Redesigning an antibody Fv against a Xanthobacter head-tail joining protein

The starting design was an antibody Fv that sat across several strands and their adjoining loops on the head-tail joining protein from Xanthobacter. All structures and binding effects described here were computed, and none was tested experimentally.

Target sequence: MDAYSAGVDLYFEDPHLGRSALYRAGGVGSGLTVTVVETRSDAEASYGQARVVAETGVFDLRVSEVSAPAEGDTLTFKGRTYVVTGAPVMNAARDVWTLTTRPS

Starting design: VH: QVQLVQSGAEVKKPGSSVKVSCKASGGTIRNLMLGWVRQAPGQGLEWVGSVFPEAEDRNYARKFQGRVTITADKSSNIAYMELTSLRFEDTAVYYCARLMEIPVNGYIYEFKDAFDVWGQGTTVTVSS VL: QSALTQPPSASGSPGQSVTISCTGTYNDVGKFNHVSWYQQHAGKVPKLMIFEVSKRPSGVPDRFSGSKSGNTASLTVSGLQAEDEADYYCSSSEGSNTDIVFGGGTKLTVL

This is the structural model for those sequences.
């Protein structure tokens, strides 16, 4: 087990962070199982500033699970379906995508 | 090997509700995508809706939206389909069925739009 | 209510080939490879015969084959046998959403 593989897998496989979701390219078909980490960035900050962005979801997922995420793809997480709304952002290590989404 | 066993036949009056159960064995329903397909007497197959319990993903055919609720109880390993405001044309055999899953790698599964395991069916008769 | 059109019946003699069509739109048949075929004997539950247009599940004989051209998918049963007498249904996903739709069914008679 190398250090990079152990590091990213520890993040996604932490039961307090990682959770199963269903990913659909273009929002079509029955989908692909993935593990995502929901980040609490804009929703928590907006809540404290009286400007609410409660409908934005930010999710991390591994490049090894979805190699080319795109705007218009969908993710069902904890019973809500989200649409990828912008260009996915890859981290410096090139092993994690960050997706900005909105409820569909 | 996953098997699906459904609850017994129901006779219901128009305007009432029915709740059909589907118990899985040989696997846990949290990891299955389960669909409900019905067949009226002498008629063809009709998709009602599907659930993937792990992600709480639920999809319903447009003609049933507002009347159908599909749920799963992970602790009992039972999925349910509840249909309300029953009409005479809801008389049918209701099947639960698993969507085929194909491993993509060691941790990722892709669901196909294909039902490869079927329950025995539950006859629901709507009669006054 | 079906979005997919199948002939209501088809027939053939033992040993012959029969092809059953399933016609939809670009968005439900043509664009993606989501077509499946089911066999249903009278009084029995459906059985998956073909998925992803042309793939056979384990245990399905290779005399069952599937294809598509444009917006029409086809199931071909070669070497027709008496036990092939059944109803056959196609299905696919609607390409603009997650719904699954079935064809109206084809009763195959072995003469």
């Amino acid at each position: 087990m190398d250090a990079y593989s152990a590091g990213v897998d520890l993040y996604f496989e932490d039961p307090h962070l990682g959770r199963s979701a269903l990913y659909r390219a273009g929002g079509v078909g029955s989908g692909l199982t993935v593990t995502v980490v929901e980040t609490r960035s804009d929703a928590e900050a907006s809540y404290g500033q009286a400007r609410v962005v409660a409908e934005t979801g930010v999710f991390d997922l591994r490049v090894s699970e979805v190699s080319a995420p795109a705007e218009g793809d969908t993710l069902t997480f904890k019973g809500r379906t989200y649409v990828v709304t912008g260009a996915p952002v890859m981290n410096a290590a090139r092993d994690v995508w960050t997706l900005t989404t909105r409820p569909s | 090997q996953v098997q699906l066993v459904q609850s017994g036949a129901e006779v219901k009056k128009p305007g009432s509700s029915v709740k059909v159960s589907c118990k899985a064995s040989g696997g846990t329903i949290r990891n299955l995508m389960l669909g409900w397909v019905r067949q009226a007497p002498g008629q063809g197959l009709e998709w009602v809706g599907s659930v993937f319990p792990e992600a709480e993903d639920r999809n319903y055919a447009r003609k049933f939206q507002g009347r159908v609720t599909i749920t799963a109880d992970k602790s009992s390993n039972i999925a349910y389909m509840e249909l309300t405001s029953l009409r005479f044309e809801d008389t049918a055999v209701y099947y639960c069925a698993r969507l085929m899953e194909i491993p993509v790698n060691g941790y990722i599964y892709e669901f196909k739009d294909a039902f490869d395991v079927w329950g025995q069916g539950t006859t629901v008769t709507v009669s006054s | 209510q079906s979005a997919l059109t199948q002939p209501p019946s088809a027939s053939g003699s033992p040993g012959q080939s029969v092809t059953i069509s399933c016609t939809g739109t670009y968005n439900d048949v043509g664009k993606f490879n989501h077509v499946s075929w089911y066999q249903q004997h009278a009084g029995k539950v459906p059985k998956l015969m073909i998925f992803e247009v042309s793939k056979r599940p384990s245990g399905v004989p290779d005399r069952f084959s599937g294809s598509k051209s444009g917006n029409t998918a086809s199931l071909t049963v070669s070497g027709l046998q008496a036990e092939d007498e059944a109803d056959y249904y196609c299905s696919s996903s609607e390409g603009s959403n997650t719904d699954i739709v079935f064809g109206g069914g084809t009763k195959l008679t072995v003469l």

Numbering is sequential along each chain. Binder residues are marked VH or VL, and all others belong to the target.

VH supplied most of the interface. VH Met33, Phe52 and Phe111 gathered around target Leu22, while VH Asp57 formed a salt bridge with Arg24. CDR-H3 ran alongside the target from Ser30 to Thr33, making backbone and side-chain hydrogen bonds. VL Phe32 rested on Val28, and VL Thr98 on Arg24.

Trial 1. The change VH p.Glu110Lys was predicted to destabilize the complex. Both side chains lay against target Leu32, so the contacts did not explain the loss, though the reversed charge may have mattered. The starting design remained the parent sequence.

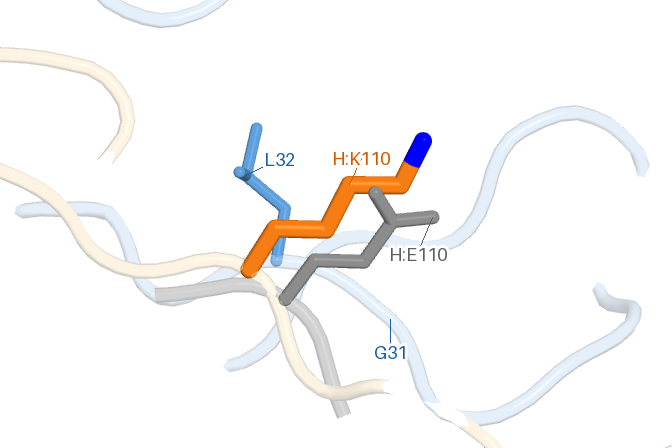
VH p.Glu110Lys beside target Gly31 and Leu32, with the old side chain gray, the new one orange and the target blue. Throughout, dashed lines are the polar contacts of just the one model drawn; the discussion ignores those that don't recur across predictions.

Trial 2. Placed in the parent sequence, VH p.Glu54Asp and VH p.Glu110Asp shifted predicted binding sharply for the worse. The glutamates had leaned on Ser20 and Leu32, respectively. Aspartate keeps the charge with less reach, but the variant could not be placed reliably, leaving the cause uncertain. Both changes were dropped.

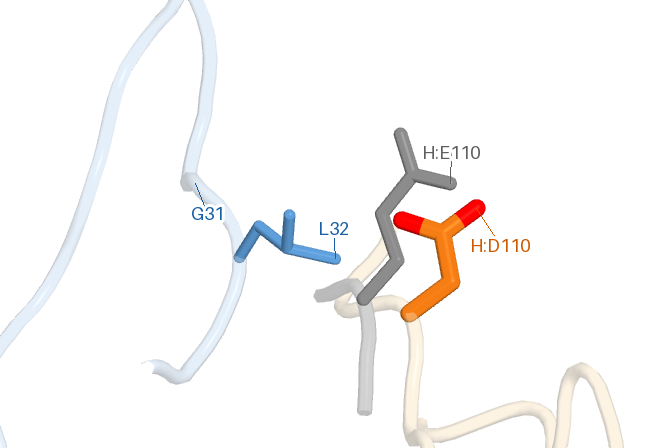
VH p.Glu110Asp, overlaid on the earlier pose, near target Gly31 and Leu32.

Trial 3. With VH p.Tyr109Ile and VL p.Gly95Leu, predicted affinity stayed about where it was. VH Ile109 kept the tyrosine's hydrogen bonds to Thr33, which used the binder's backbone and needed no ring. VL Leu95, like the glycine, only grazed Val28. Neither change was kept.

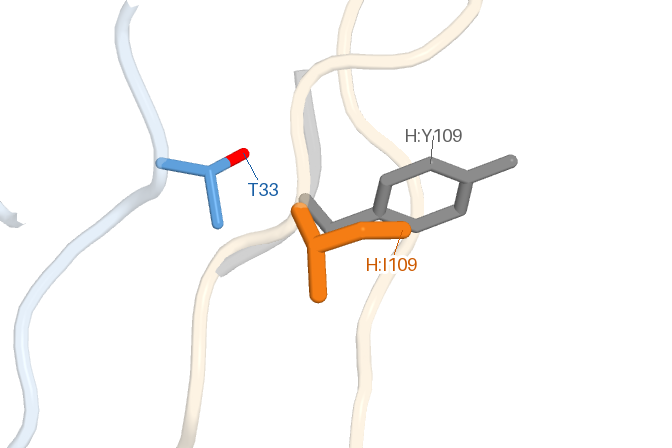
VH p.Tyr109Ile next to target Thr33.

Trial 4. Together, VH p.Ala55Leu and VH p.Glu56Asp destabilized the modeled complex and were discarded. The leucine reached beyond Ala21 to Ser20 and Leu22, but VH Phe52 lost Leu22 and VH Glu54 lost Ser20, suggesting that it crowded its neighbors. The shorter VH Asp56 also gave up the contact with Lys78, so either change could have been responsible.

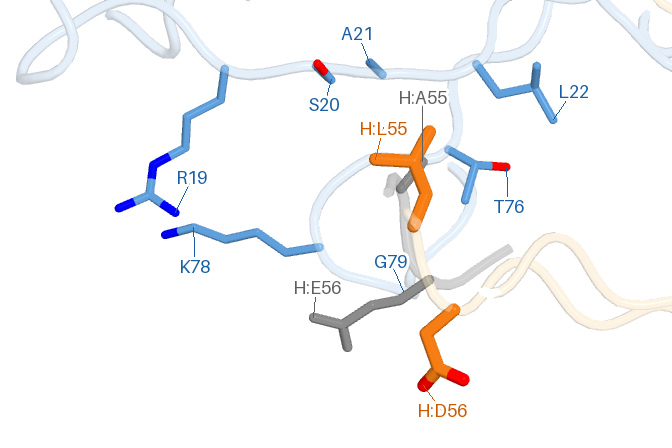
VH p.Ala55Leu and VH p.Glu56Asp among target Ser20, Ala21, Leu22, Lys78 and Gly79.

Trial 5. VL p.Thr98Gly shifted predicted binding favorably. The threonine's contact with Arg24 gave way to a backbone hydrogen bond with Gly29, and neighboring VL Asn97 gained another with Gly27. Glycine's small size and flexibility probably let CDR-L3 approach this target loop backbone to backbone. The variant became the parent sequence.

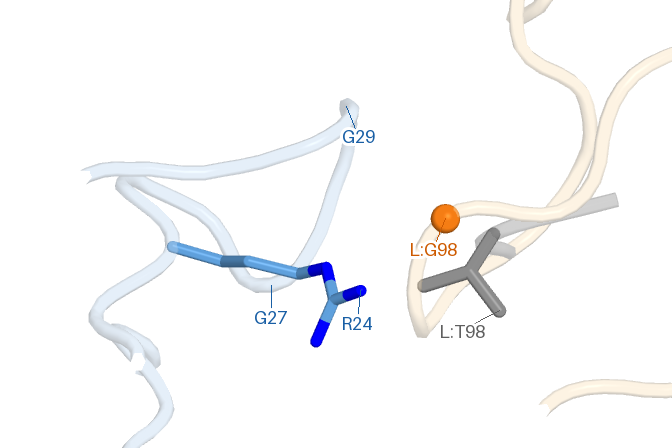
VL p.Thr98Gly with target Arg24, Gly27 and Gly29.

Trial 6. With VL p.Asn97Gly, computed affinity rose. The backbone at this position kept its hydrogen bond to Gly27 and now bonded to Gly29 as well. A second glycine plausibly helped the two loops fit together, and it was carried forward.

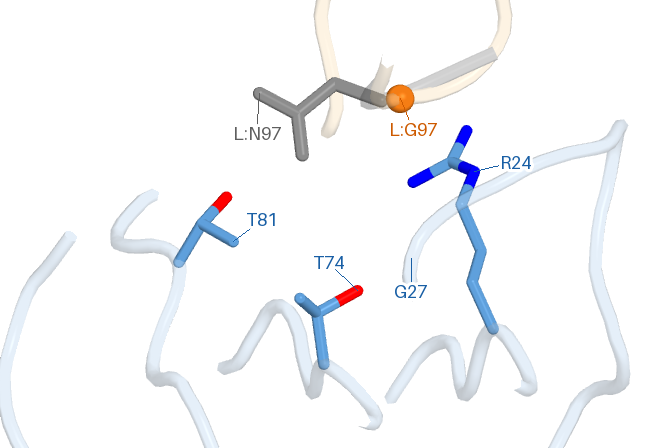
VL p.Asn97Gly near target Arg24, Gly27, Thr74 and Thr81.

Trial 7. VH p.Phe111Arg and VH p.Asp113Ser were predicted to destabilize the complex severely. The phenylalanine had nestled among Leu22, Ser30 and Thr33, while the aspartate had hydrogen-bonded to Ser30. A charge on that partly hydrophobic patch, or a shorter partner for Ser30, could have been costly, but no dependable pose emerged to show how. The pair was rejected.

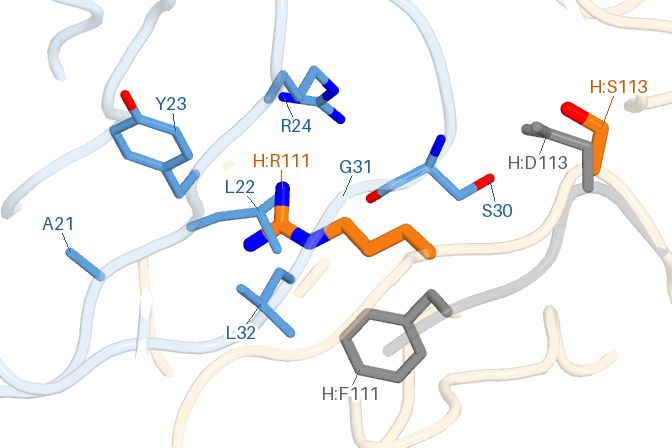
VH p.Phe111Arg and VH p.Asp113Ser, overlaid on the earlier pose, near target Leu22, Ser30 and Gly31.

Trial 8. Adding VH p.Tyr107Gly and VH p.Tyr109Ile moved predicted binding in a favorable direction, and both joined the parent sequence. VH Gly107 lost the tyrosine's hydrogen bond to Thr33, while VH Ile109 preserved the backbone bonds there, so the contacts offered no clear explanation. The isoleucine had been part of a neutral pair in trial 3, which hinted at a benefit from glycine's flexibility without isolating it.

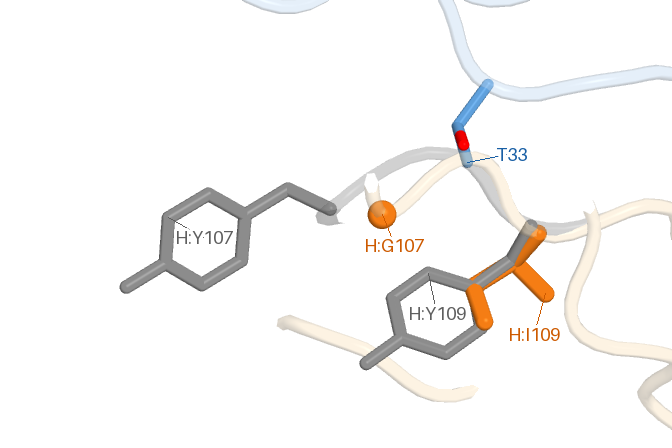
VH p.Tyr107Gly and VH p.Tyr109Ile around target Thr33.

Trial 9. With VH p.Ala55Val and VH p.Leu99Val, predicted affinity increased, and both were kept. VH Val55 retained Ala21 and the backbone bond to Gly79 while adding Ser20 and Thr76. VH Val99, like the leucine, only brushed Ser30. Elsewhere, VH Phe111 settled against Gly31 and VH Glu56 left Lys78. A compact branched side chain may have suited the surface around Ala21, though the two changes were not tested separately.

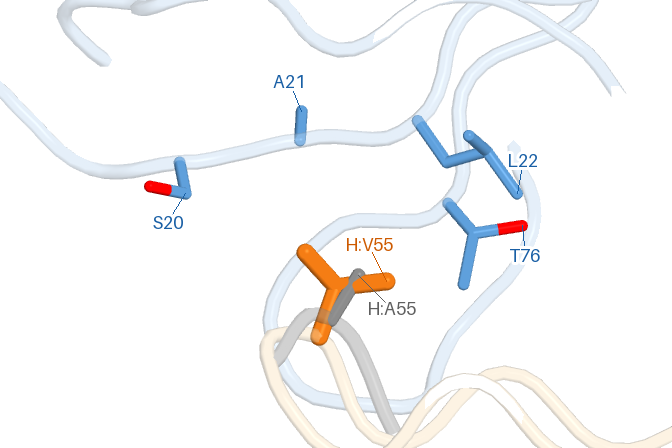
VH p.Ala55Val with target Ser20, Ala21, Leu22 and Thr76.

Trial 10. VH p.Glu54Phe and VL p.Gly97Gln made the modeled complex less stable. The phenylalanine still touched Ser20 but could not replace the glutamate's hydrogen bond, and VH Phe111 lost Thr33. The glutamine kept the backbone bonds and added a hydrogen bond to Thr74, apparently too little to compensate. The parent sequence stood.

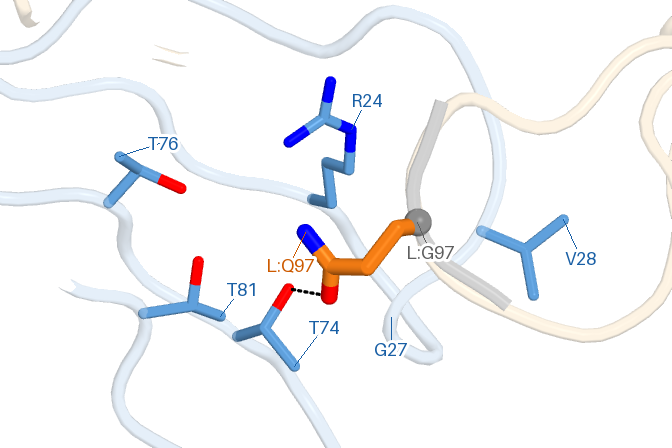
VL p.Gly97Gln near target Arg24, Gly27 and Thr74.

Trial 11. VL p.Phe32Tyr left predicted binding essentially where it was. Either ring rested on Val28, and the added hydroxyl found no evident partner. The phenylalanine stayed.

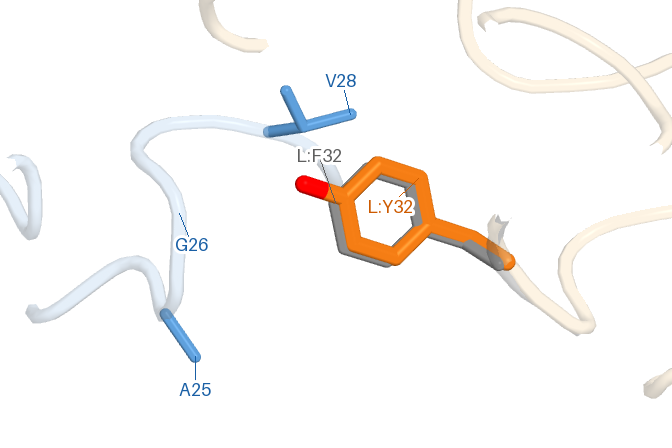
VL p.Phe32Tyr beside target Ala25, Gly26 and Val28.

Trial 12. With VH p.Asp113Leu and VL p.Gly97Glu, computed affinity fell steeply. The leucine still touched Gly29 but lost the hydrogen bonds to Ser30. The glutamate traded backbone bonds with Gly27 and Gly29 for a salt bridge to Arg24 and a hydrogen bond to Thr74, while VH Asp57 lost its bond to Thr76. The new polar contacts seemed a poor substitute for the old network, and both changes were dropped.

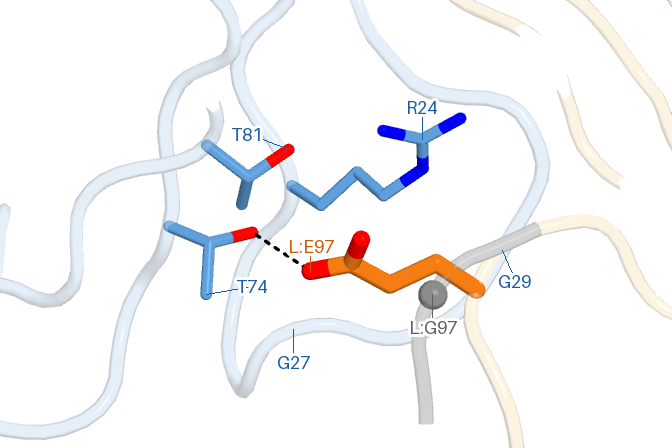
VL p.Gly97Glu among target Arg24, Gly27, Gly29 and Thr74.

Trial 13. VH p.Ile109Val left the predicted stability of the complex about the same. Valine gave up the isoleucine's packing against Thr33 but kept the hydrogen bonds, again suggesting that the backbone mattered most here. The parent sequence retained isoleucine.

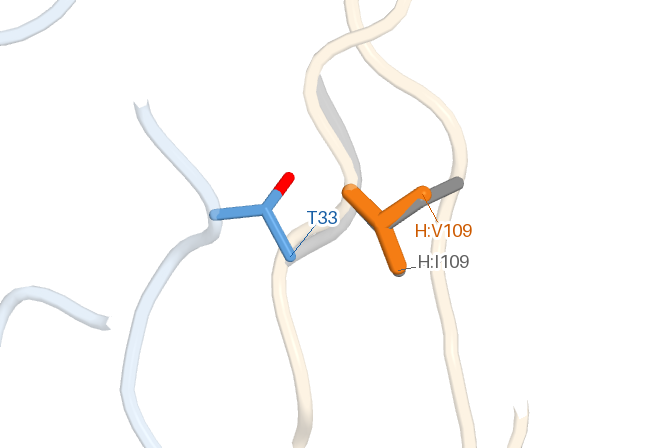
VH p.Ile109Val next to target Thr33.

Trial 14. Introducing VH p.Phe52Leu and VL p.His34Leu shifted modeled binding unfavorably. VH Leu52 reached Leu22 but no longer spanned to Thr33, and VL Leu34 only skimmed Val28, where the histidine had rested. VH Val55 also lost Thr76. Flat rings may have covered these surfaces better, and both were retained.

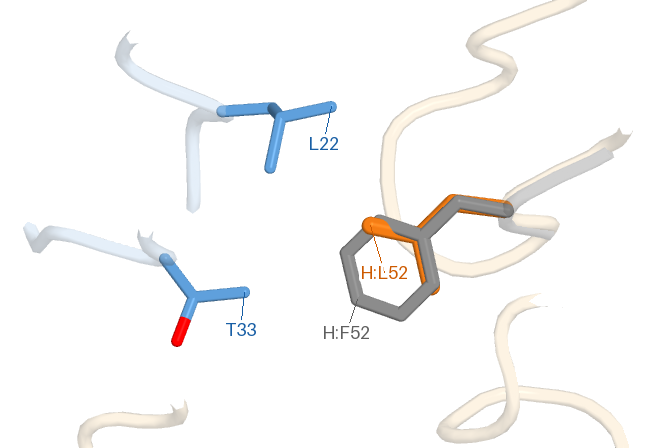
VH p.Phe52Leu with target Leu22 and Thr33.

Trial 15. With VH p.Phe52Gly and VL p.Gly98Gln, predicted affinity dropped sharply. VH Gly52 made no lasting contact where the ring had bridged Leu22 and Thr33, and VH Val55 lost its packing, suggesting that the ring had supported CDR-H2. VL Gln98 remained as marginal as the glycine had become, and a new backbone bond from VL Gly95 to Gly29 did not rescue the pair. Neither change was adopted.

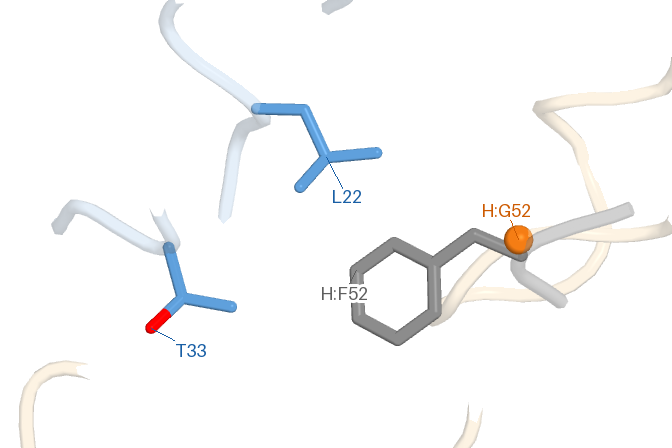
VH p.Phe52Gly with target Leu22 and Thr33.

Trial 16. VH p.Val55Ile and VH p.Glu56His were predicted to destabilize the complex and were set aside. The isoleucine added contact with Leu22, but VH Asp57 lost its hydrogen bond to Thr76. The histidine, like the glutamate, hardly reached Gly79. As in trial 4, extra bulk may have disturbed a neighbor, although both trials also replaced VH Glu56.

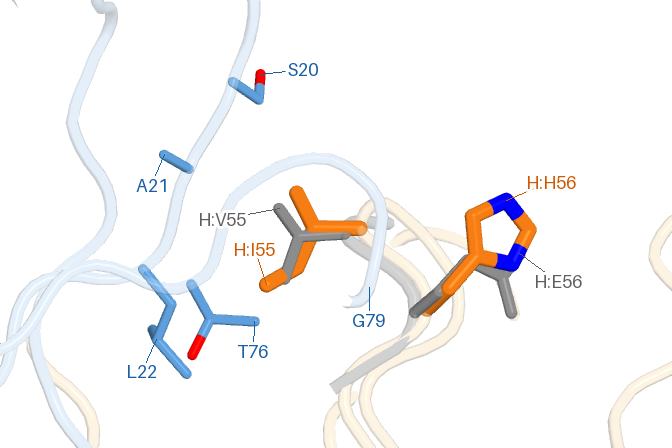
VH p.Val55Ile and VH p.Glu56His among target Ser20, Ala21, Leu22, Thr76 and Gly79.

The best design overall came from trial 9 and was predicted to bind far better than the start, with a confidently modeled interface. It carried p.Ala55Val, p.Leu99Val, p.Tyr107Gly and p.Tyr109Ile in VH, and p.Asn97Gly and p.Thr98Gly in VL.

Final design: VH: QVQLVQSGAEVKKPGSSVKVSCKASGGTIRNLMLGWVRQAPGQGLEWVGSVFPEVEDRNYARKFQGRVTITADKSSNIAYMELTSLRFEDTAVYYCARVMEIPVNGGIIEFKDAFDVWGQGTTVTVSS VL: QSALTQPPSASGSPGQSVTISCTGTYNDVGKFNHVSWYQQHAGKVPKLMIFEVSKRPSGVPDRFSGSKSGNTASLTVSGLQAEDEADYYCSSSEGSGGDIVFGGGTKLTVL

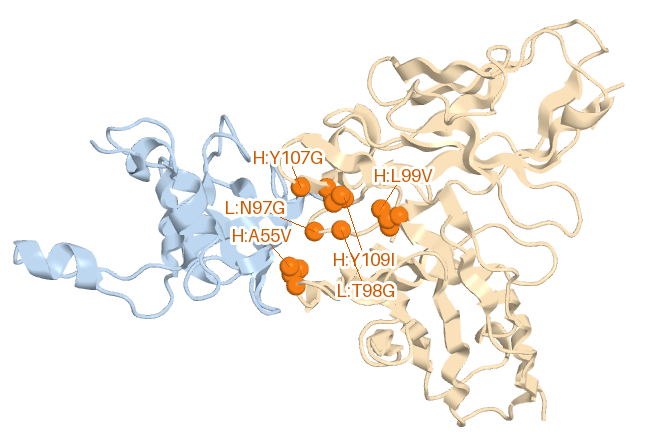
The final complex, with the target pale blue, the binder pale orange and side chains that differ from the start as orange spheres.

The predictions favored a binder that covered target Leu22 and Thr33 with aromatic rings at VH 52 and 111, with VH Met33 alongside and a compact valine at VH 55. Around that center, they favored keeping acidic side chains: VH Glu54 at Ser20, VH Asp57 at Arg24 and Thr76, VH Glu110 at Leu32, and VH Asp113 at Ser30. Many of these preferences rested on paired changes, and those for VH Met33 and Asp57 on contacts alone.

The clearest predicted gains from single changes came from glycines at VL 97 and 98, where CDR-L3 met the backbone of Gly27 and Gly29. VH 109 tolerated tyrosine, isoleucine or valine, and VL 32 accepted phenylalanine or tyrosine. The models argued against removing the central rings, putting lysine at VH 110, going larger than valine at VH 55, or giving up the hydrogen bonds to the target's Gly27 to Ser30 loop, even for a new salt bridge.